Antibody Fv variants against a bacterial SCP2 domain-containing protein

Target, an SCP2 domain-containing protein (residues unprefixed): MSLKELFAGLQEKINSDPSKIAGIAATYQFCLSGEGGGDYNVVFADGTGQVNEGLADNANITIRMEAVDFLDLTTGKLDAMGAFMTGKLKVEGDMSLAMRLQGLLG

Starting Fv (H: heavy, L: light, each numbered sequentially): VH: QITLKESGPTLVKPTQTLTLTCTFSGFDLDARGSGVSWIRQPPGKALEWLASILGNDYTVNNPSLKSRLTVTKDTSKNQVVLTMTNMDPVDTATYYCARNLFLFFVALGFDVWGQGTLVTVSS VL: DIQMTQSPSSLSTSVGDRVTITCRASQGVSSNLAWYQQKPGKAPKLLIYAASSLQSGVASRFSGSGSGTDFTFTISSLQPEDVATYFCQQSYIEPPTFGQGTKLEIK

Predicted starting complex, target first:
């Protein structure tokens, strides 16, 4: 599965269950490096979420990871807490916003 | 109330293996989002993180000491065990176990600490 | 490893004074910085996490600010029980690393 397919699926998941994103007003930036990598952002506002390619102007939180590791994270092959503690997964900006990723990426 | 307490020998000889036990209560170390770490403080020096063990049994060791450290848990006894091989006088320190503080997957520090145990390494 | 450098190494001040301690990281750690209090012979106590979030049960006179490489810890009005060593710790890059500490005393 490619990153493009993964983020397209995320957009559909957001569209299908707005209750999961209720109350979120923030921009999440994903900077995914290496083979098959790319930059994606998700803008949550007014009970909706929009997935875009590229860099957002003002991200509230940025997730940095190699693309292959990110795909493993989303499929459950890579543990998120272990990835963070070993430096495979980096979080910048408002750390409290990471809690909202629970359920969205799994 | 969350508590942690270190136990084990206070004096070891150079080259011996150190085994320390952390006995904890008040939280479930098998739960998602939980972890316990070992951290030491040499006399008059900064704290140094040694290793962590997480709820899913995943372990992370300080790379500078990786080959010397083993961390295991037995949650039926509420215990975490640190084993450190080939002890040297420079390893003399107060050894603490502490609960990891997480927000989901983000490690933010250590929110509850044991009282610590001084381990002296000398011939 | 990220080196954490605190300033000053020690200070002596009066009850009621405002206390400021700084912590500088050798490279950016975003906001993933904690502050601890350690009294002689005691375990560290977490005061601040994520640069500015007050740990539950910690007095409101303690605060933290900063991001990137430069961080500040403040005691708004020093109390007698605040005599301790204070140190910062980053969790942004493995291994998590600690500052050498700032010893705070009362005149």

Nothing was measured here; all structures and outcomes are computed predictions.

Round 1. Scored H:Val60Leu + H:Asn100Ile. Predicted verdict: neutral, so the starting design remained the template, the best design so far. H:Val60 had packed against Met85 and Thr86, whereas leucine kept only Met85. H:Ile100 turned a marginal contact with Met85 into a fuller one, but contacts elsewhere with Leu101, Val91 and Met85 lapsed. Gains and losses may have cancelled.

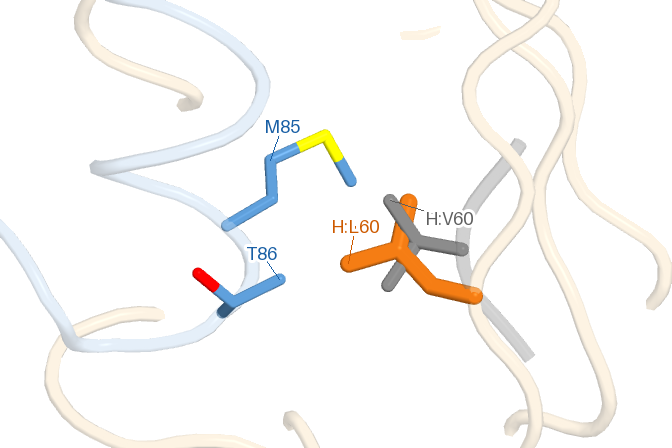
H:Val60Leu beside Met85 and Thr86, with the old side chain gray, the new one orange and target residues blue. Only one of the repeated predictions is pictured each time, with dashes for its possible hydrogen bonds; the description keeps to bonds found in a majority of the models.

Round 2. The H:Gly33Val variant was predicted to bind far less strongly. The CDR-H1 glycine had just grazed Met81, and the variant could not be placed reliably on the target. A branched side chain may have lacked room or disturbed a backbone shape that glycine allowed.

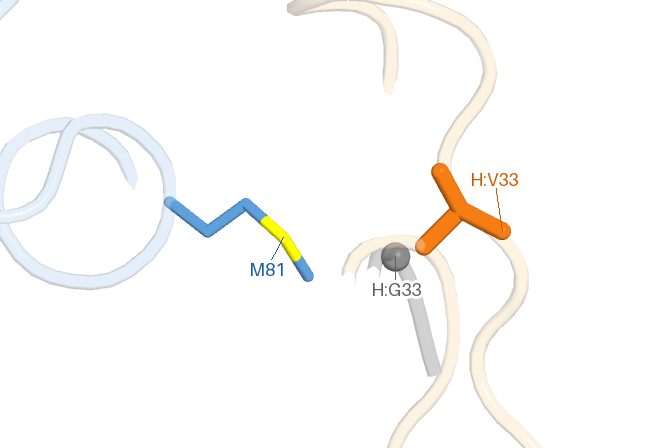
H:Gly33Val near Met81, with the variant laid onto the template's pose.

Round 3. Status of H:Ser52Ala + H:Asn56Gly: predicted affinity about level with the template. Alanine, like serine, only brushed Met85. Glycine gave up the hydrogen bond from H:Asn56 to Asp79, suggesting that this CDR-H2 bond was dispensable.

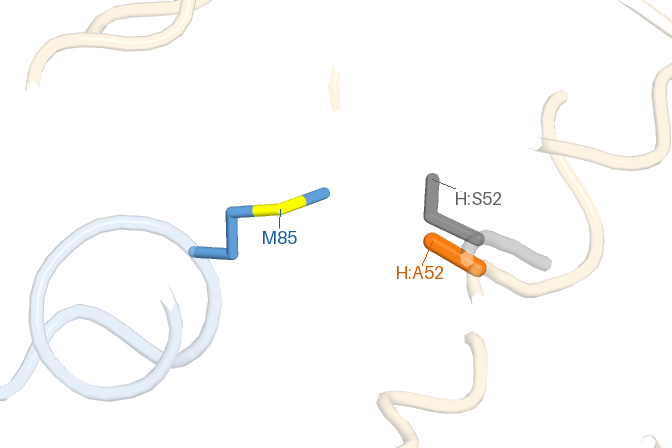
H:Ser52Ala beside Met85.

Round 4. H:Ser52Thr vs. the template in predicted binding: a tie. Threonine's extra methyl group came with closer packing against Met85, while H:Leu54 lost its contact with that methionine. One contact apparently replaced another.

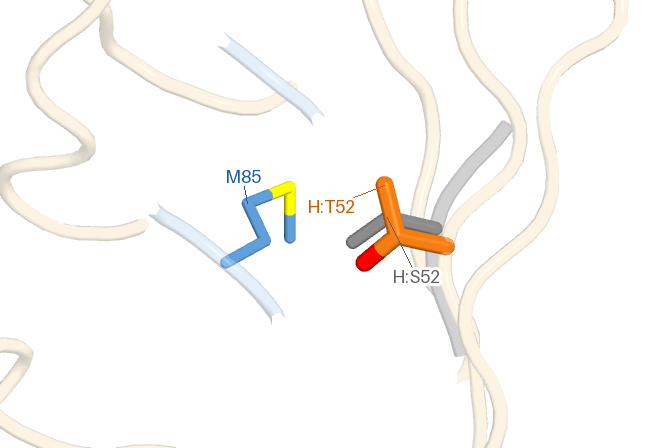
H:Ser52Thr beside Met85.

Round 5. The H:Tyr58Trp + L:Glu94Asp variant, set against the template, was a far weaker predicted binder. H:Tyr58 had rested on Gly82, and L:Glu94 on Met85 and Thr86. No dependable binding mode emerged. Either the larger ring or the shorter acid could have spoiled the fit along this helix.

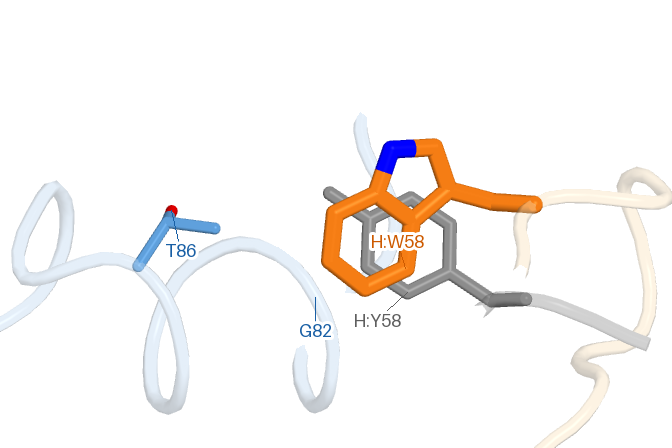
H:Tyr58Trp with Gly82 and Thr86.

Round 6. Scored H:Phe105Tyr. Predicted verdict: a large loss. This CDR-H3 phenylalanine had sat among Ala80, Met81, Phe84, Leu89, Val91, Ala98 and Leu101, and with tyrosine the complex became uncertain. Such a nonpolar pocket probably offered the added hydroxyl neither space nor a hydrogen-bond partner.

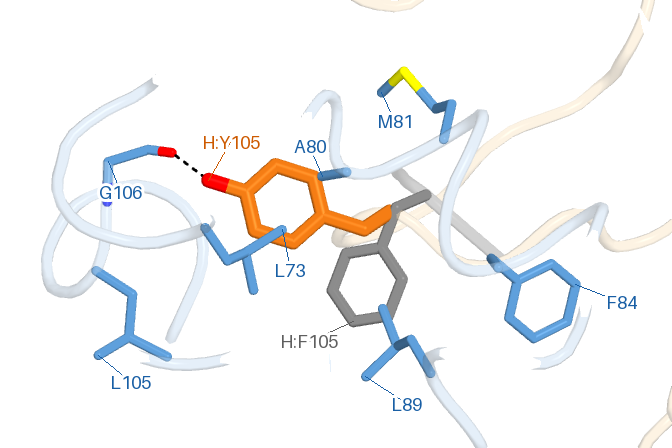
H:Phe105Tyr among target residues including Ala80, Met81, Phe84 and Leu89.

Round 7. The H:Val60Phe variant was expected to bind less strongly. Valine's contacts with Met85 and Thr86 gave way to a poorly defined complex. Since leucine had been tolerated in round 1, the likely problem was the ring's size and rigidity.

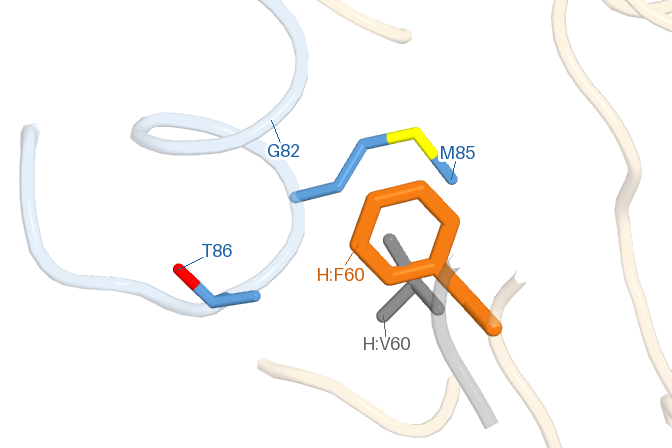
H:Val60Phe with Gly82, Met85 and Thr86.

Round 8. Status of H:Phe102Arg: predicted affinity greatly diminished versus the template. The ring had lain against Met81 and Met85, and the arginine variant found no convincing placement. Burying a charge against two methionines would be costly, which may explain the result.

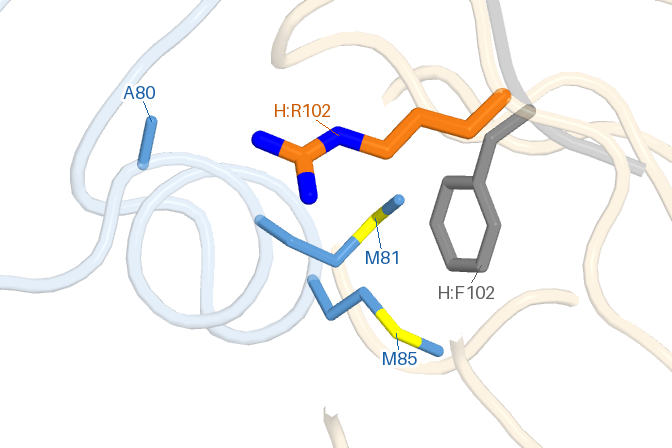
H:Phe102Arg with Ala80, Met81 and Met85.

Round 9. H:Phe104Gly vs. the template in predicted binding: a large advantage to the variant, which became the template. Phenylalanine had contacted Ala98, Met99, Leu101 and Gln102, whereas glycine merely skimmed Met81 and Met99. The contacts did not explain the gain. Glycine may have relieved crowding or let CDR-H3 bend more comfortably beside H:Phe105.

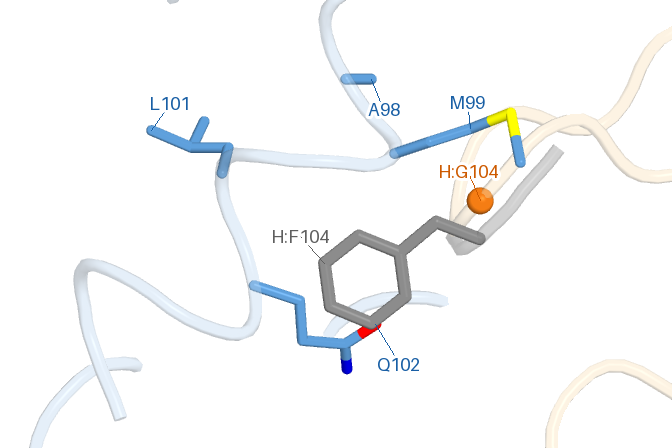
H:Phe104Gly with Ala98, Met99, Leu101 and Gln102.

Round 10. The H:Leu103His + L:Ser31Glu variant, set against the template, was a weaker predicted binder. Leucine had covered Met95, Ser96 and Met99; histidine retained only Met99. L:Ser31 had lightly touched Met95, and glutamate also brushed Gly93 and Asp94. Reduced nonpolar packing or an acid near Asp94 could have been responsible.

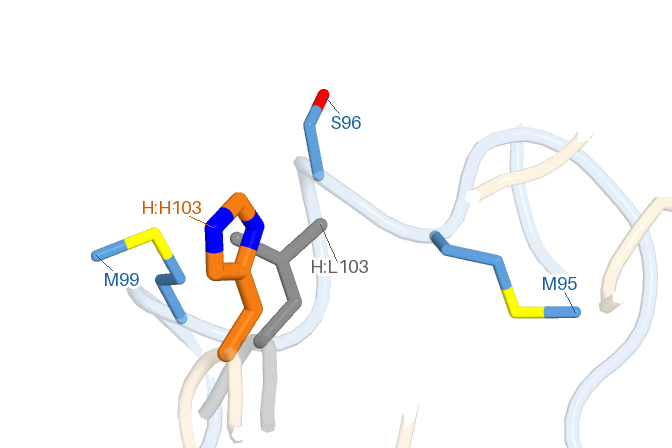
H:Leu103His with Met95, Ser96 and Met99.

Round 11. Scored H:Tyr58Glu + H:Ala107Phe. Predicted verdict: neutral, and the template stayed. Glutamate traded tyrosine's Gly82 contact for a position near the like-charged Asp79, and the H:Asn56 hydrogen bond disappeared. H:Phe107 kept alanine's Phe84 contact and added Met85, where H:Ser52 also took over from H:Leu54. Extra packing may have offset repulsion.

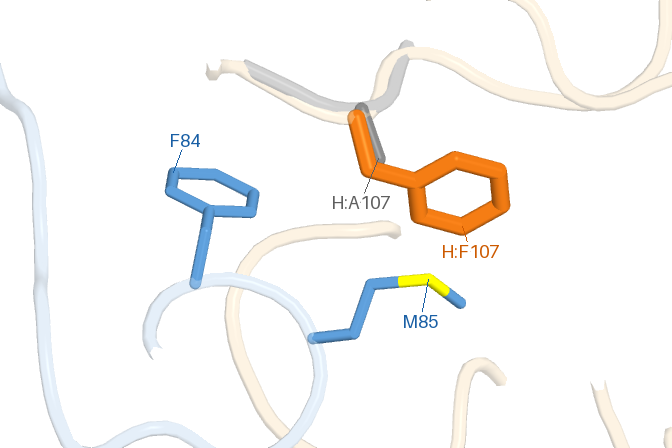
H:Ala107Phe with Phe84 and Met85.

Round 12. The H:Leu54Glu variant was predicted to bind much less strongly. Leucine had touched Met81 and Met85. Glutamate kept Met81 and hydrogen-bonded to the Gly82 backbone, but lay close to Asp79. Charge repulsion and lost nonpolar contact probably outweighed the new bond.

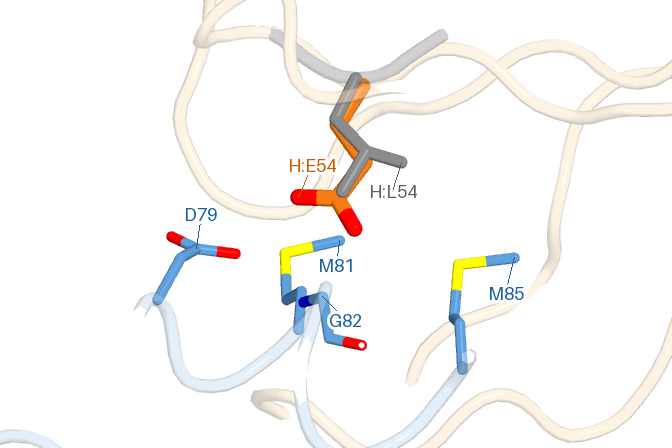
H:Leu54Glu with Asp79, Met81, Gly82 and Met85.

Round 13. Status of H:Ser52Asp + H:Gly104Asn: computed affinity sharply diminished. Both original residues had made only glancing contacts, serine with Met85 and glycine with Met81 and Met99. The variant's position was unresolved. A charge beside Met85 and a side chain restored at H:104 were both plausible causes.

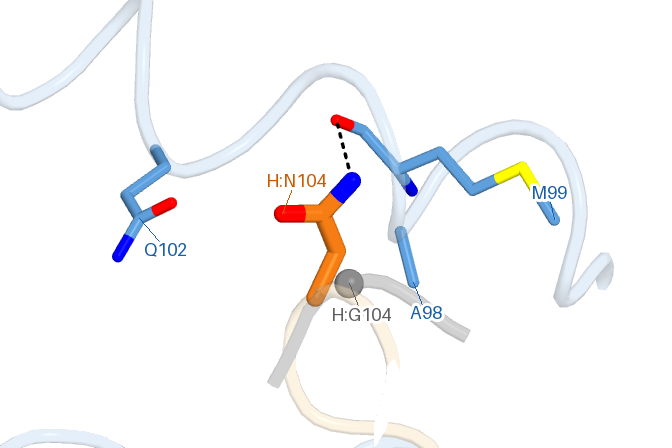
H:Gly104Asn with Ala98, Met99 and Gln102.

Round 14. H:Phe102His vs. the template in modelled binding: advantage to the template. Histidine held on to Met81 but not Met85, and H:Leu103 lost Met95. Together with round 8, this suggested that the methionine pair favored a nonpolar partner at H:102.

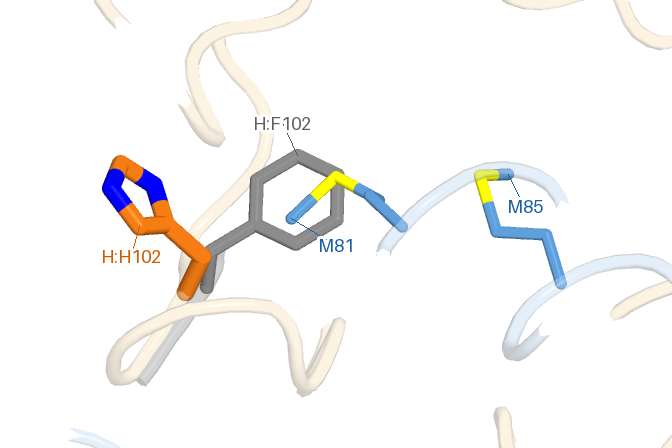
H:Phe102His with Met81 and Met85.

Round 15. The H:Gly55Tyr + L:Ser30His variant, set against the template, was a stronger predicted binder and replaced it. Where glycine had made no consistent contact, tyrosine hydrogen-bonded to Asp79 and leaned on Met81. L:His30 kept serine's Glu92 contact but not its bond to the Gly93 backbone. L:Tyr92 lost its Glu92 hydrogen bond and picked up Met95, which H:Leu103 and H:Leu108 released. The new tyrosine contacts may have helped, but neither mutation was tested alone.

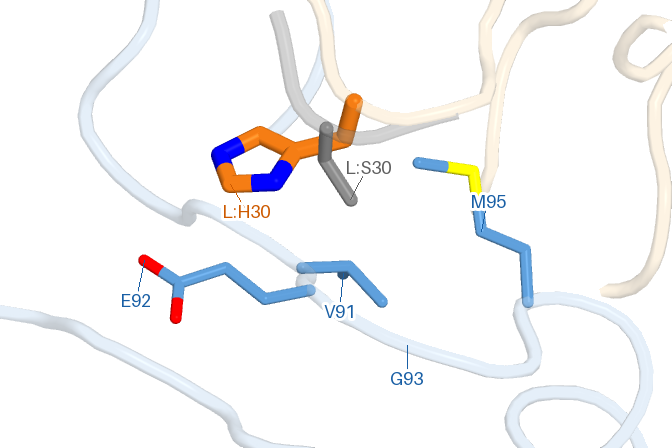
L:Ser30His with Val91, Glu92, Gly93 and Met95.

Round 16. Scored H:Ser52Lys + L:Tyr92Leu. Predicted verdict: a large loss. Serine had sat at the edge of Met85, and tyrosine against Phe84 and Met95. No trustworthy complex was obtained. As in round 13, a charge at H:52 was suspect, though removing the aromatic ring could have mattered as much.

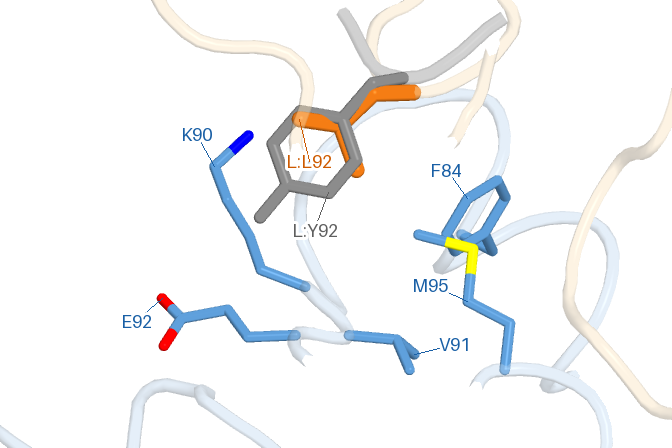
L:Tyr92Leu laid onto the template's pose, with Phe84, Lys90, Val91, Glu92 and Met95.

Round 17. The L:Ile93Asp variant was expected to bind more strongly and became the template. Isoleucine had no stable target partner, whereas aspartate formed a salt bridge with Lys90, the probable source of the gain. H:Leu103 and H:Leu108 regained Met95, and L:Tyr92 left Met95 and recovered its Glu92 hydrogen bond.

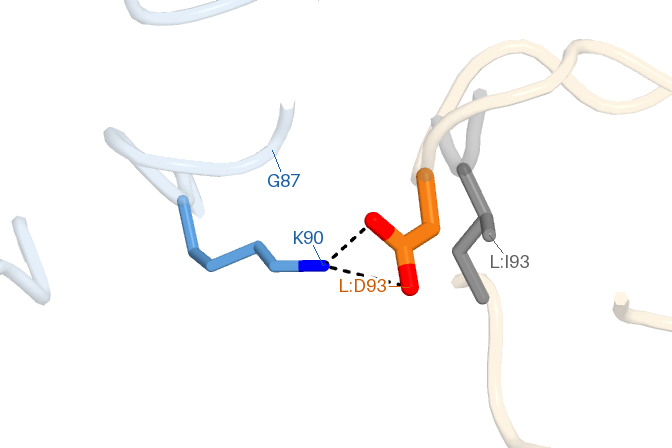
L:Ile93Asp with Gly87 and Lys90.

Round 18. Status of H:Ala107Leu + L:His30Ser: predicted affinity improved, and both mutations were kept. Leucine reached Met85 as well as alanine's partner Phe84. The restored L:Ser30 stayed against Glu92 and bonded to the Gly93 backbone again. H:Trp49 and L:Glu94 gained contact with Met85 while H:Leu54 lost it. Fuller packing, the hydrogen bond or both could have contributed.

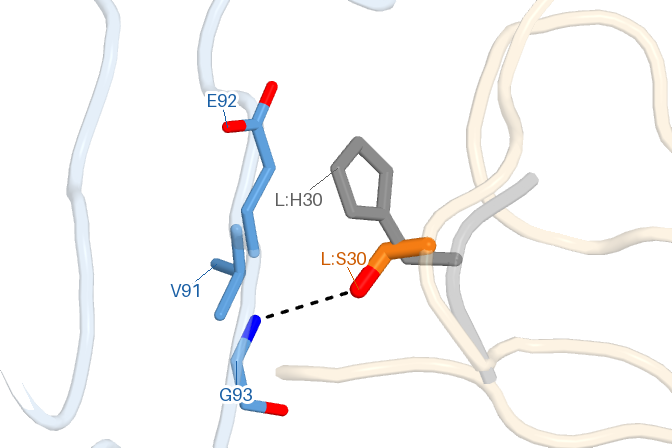
L:His30Ser with Val91, Glu92 and Gly93.

The best design carried H:Gly55Tyr + H:Phe104Gly + H:Ala107Leu + L:Ile93Asp. Its interface was modelled with confidence, and its predicted binding was far better than that of the start.

Its sequence: VH: QITLKESGPTLVKPTQTLTLTCTFSGFDLDARGSGVSWIRQPPGKALEWLASILYNDYTVNNPSLKSRLTVTKDTSKNQVVLTMTNMDPVDTATYYCARNLFLGFVLLGFDVWGQGTLVTVSS VL: DIQMTQSPSSLSTSVGDRVTITCRASQGVSSNLAWYQQKPGKAPKLLIYAASSLQSGVASRFSGSGSGTDFTFTISSLQPEDVATYFCQQSYDEPPTFGQGTKLEIK

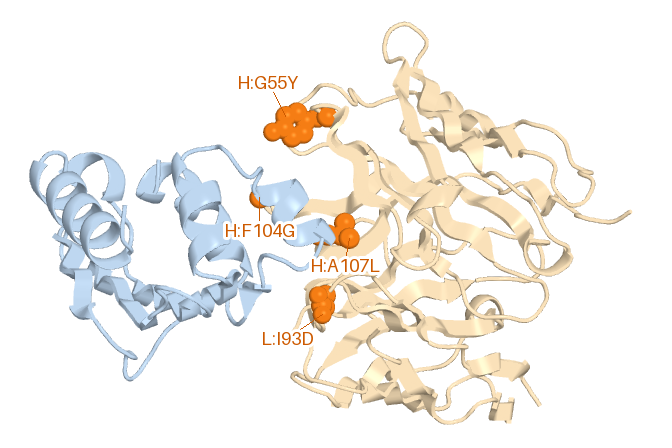
The whole final complex, with the target pale blue, the binder pale orange and side chains differing from the start as orange spheres.

The predictions favored a nonpolar core against the target's methionine-rich helices. Phenylalanine at H:105 filled the pocket around Ala80, Leu89 and Val91, phenylalanine at H:102 covered Met81 and Met85, and leucine at H:54 lay on Met81. Medium-sized aliphatic residues suited H:60, H:103 and H:107, although that evidence came largely from paired mutations. Glycine was preferred at H:33 and H:104, despite making little contact. H:Tyr55, also introduced in a pair, kept its Met81 packing in the best design but not its Asp79 bond.

Along the target's strand, the predictions favored polar partners: an acid at L:93 for Lys90, accompanied by hydrogen bonds from L:Tyr92 to Glu92 and from L:Ser30 to the adjoining Gly93 backbone. They disfavored a hydroxyl on the H:105 ring, polar or charged residues at H:102, an acid at H:54 near Asp79, and phenylalanine at H:60 or H:104. Charges at H:52 also looked unfavorable, though they were only tried alongside other mutations.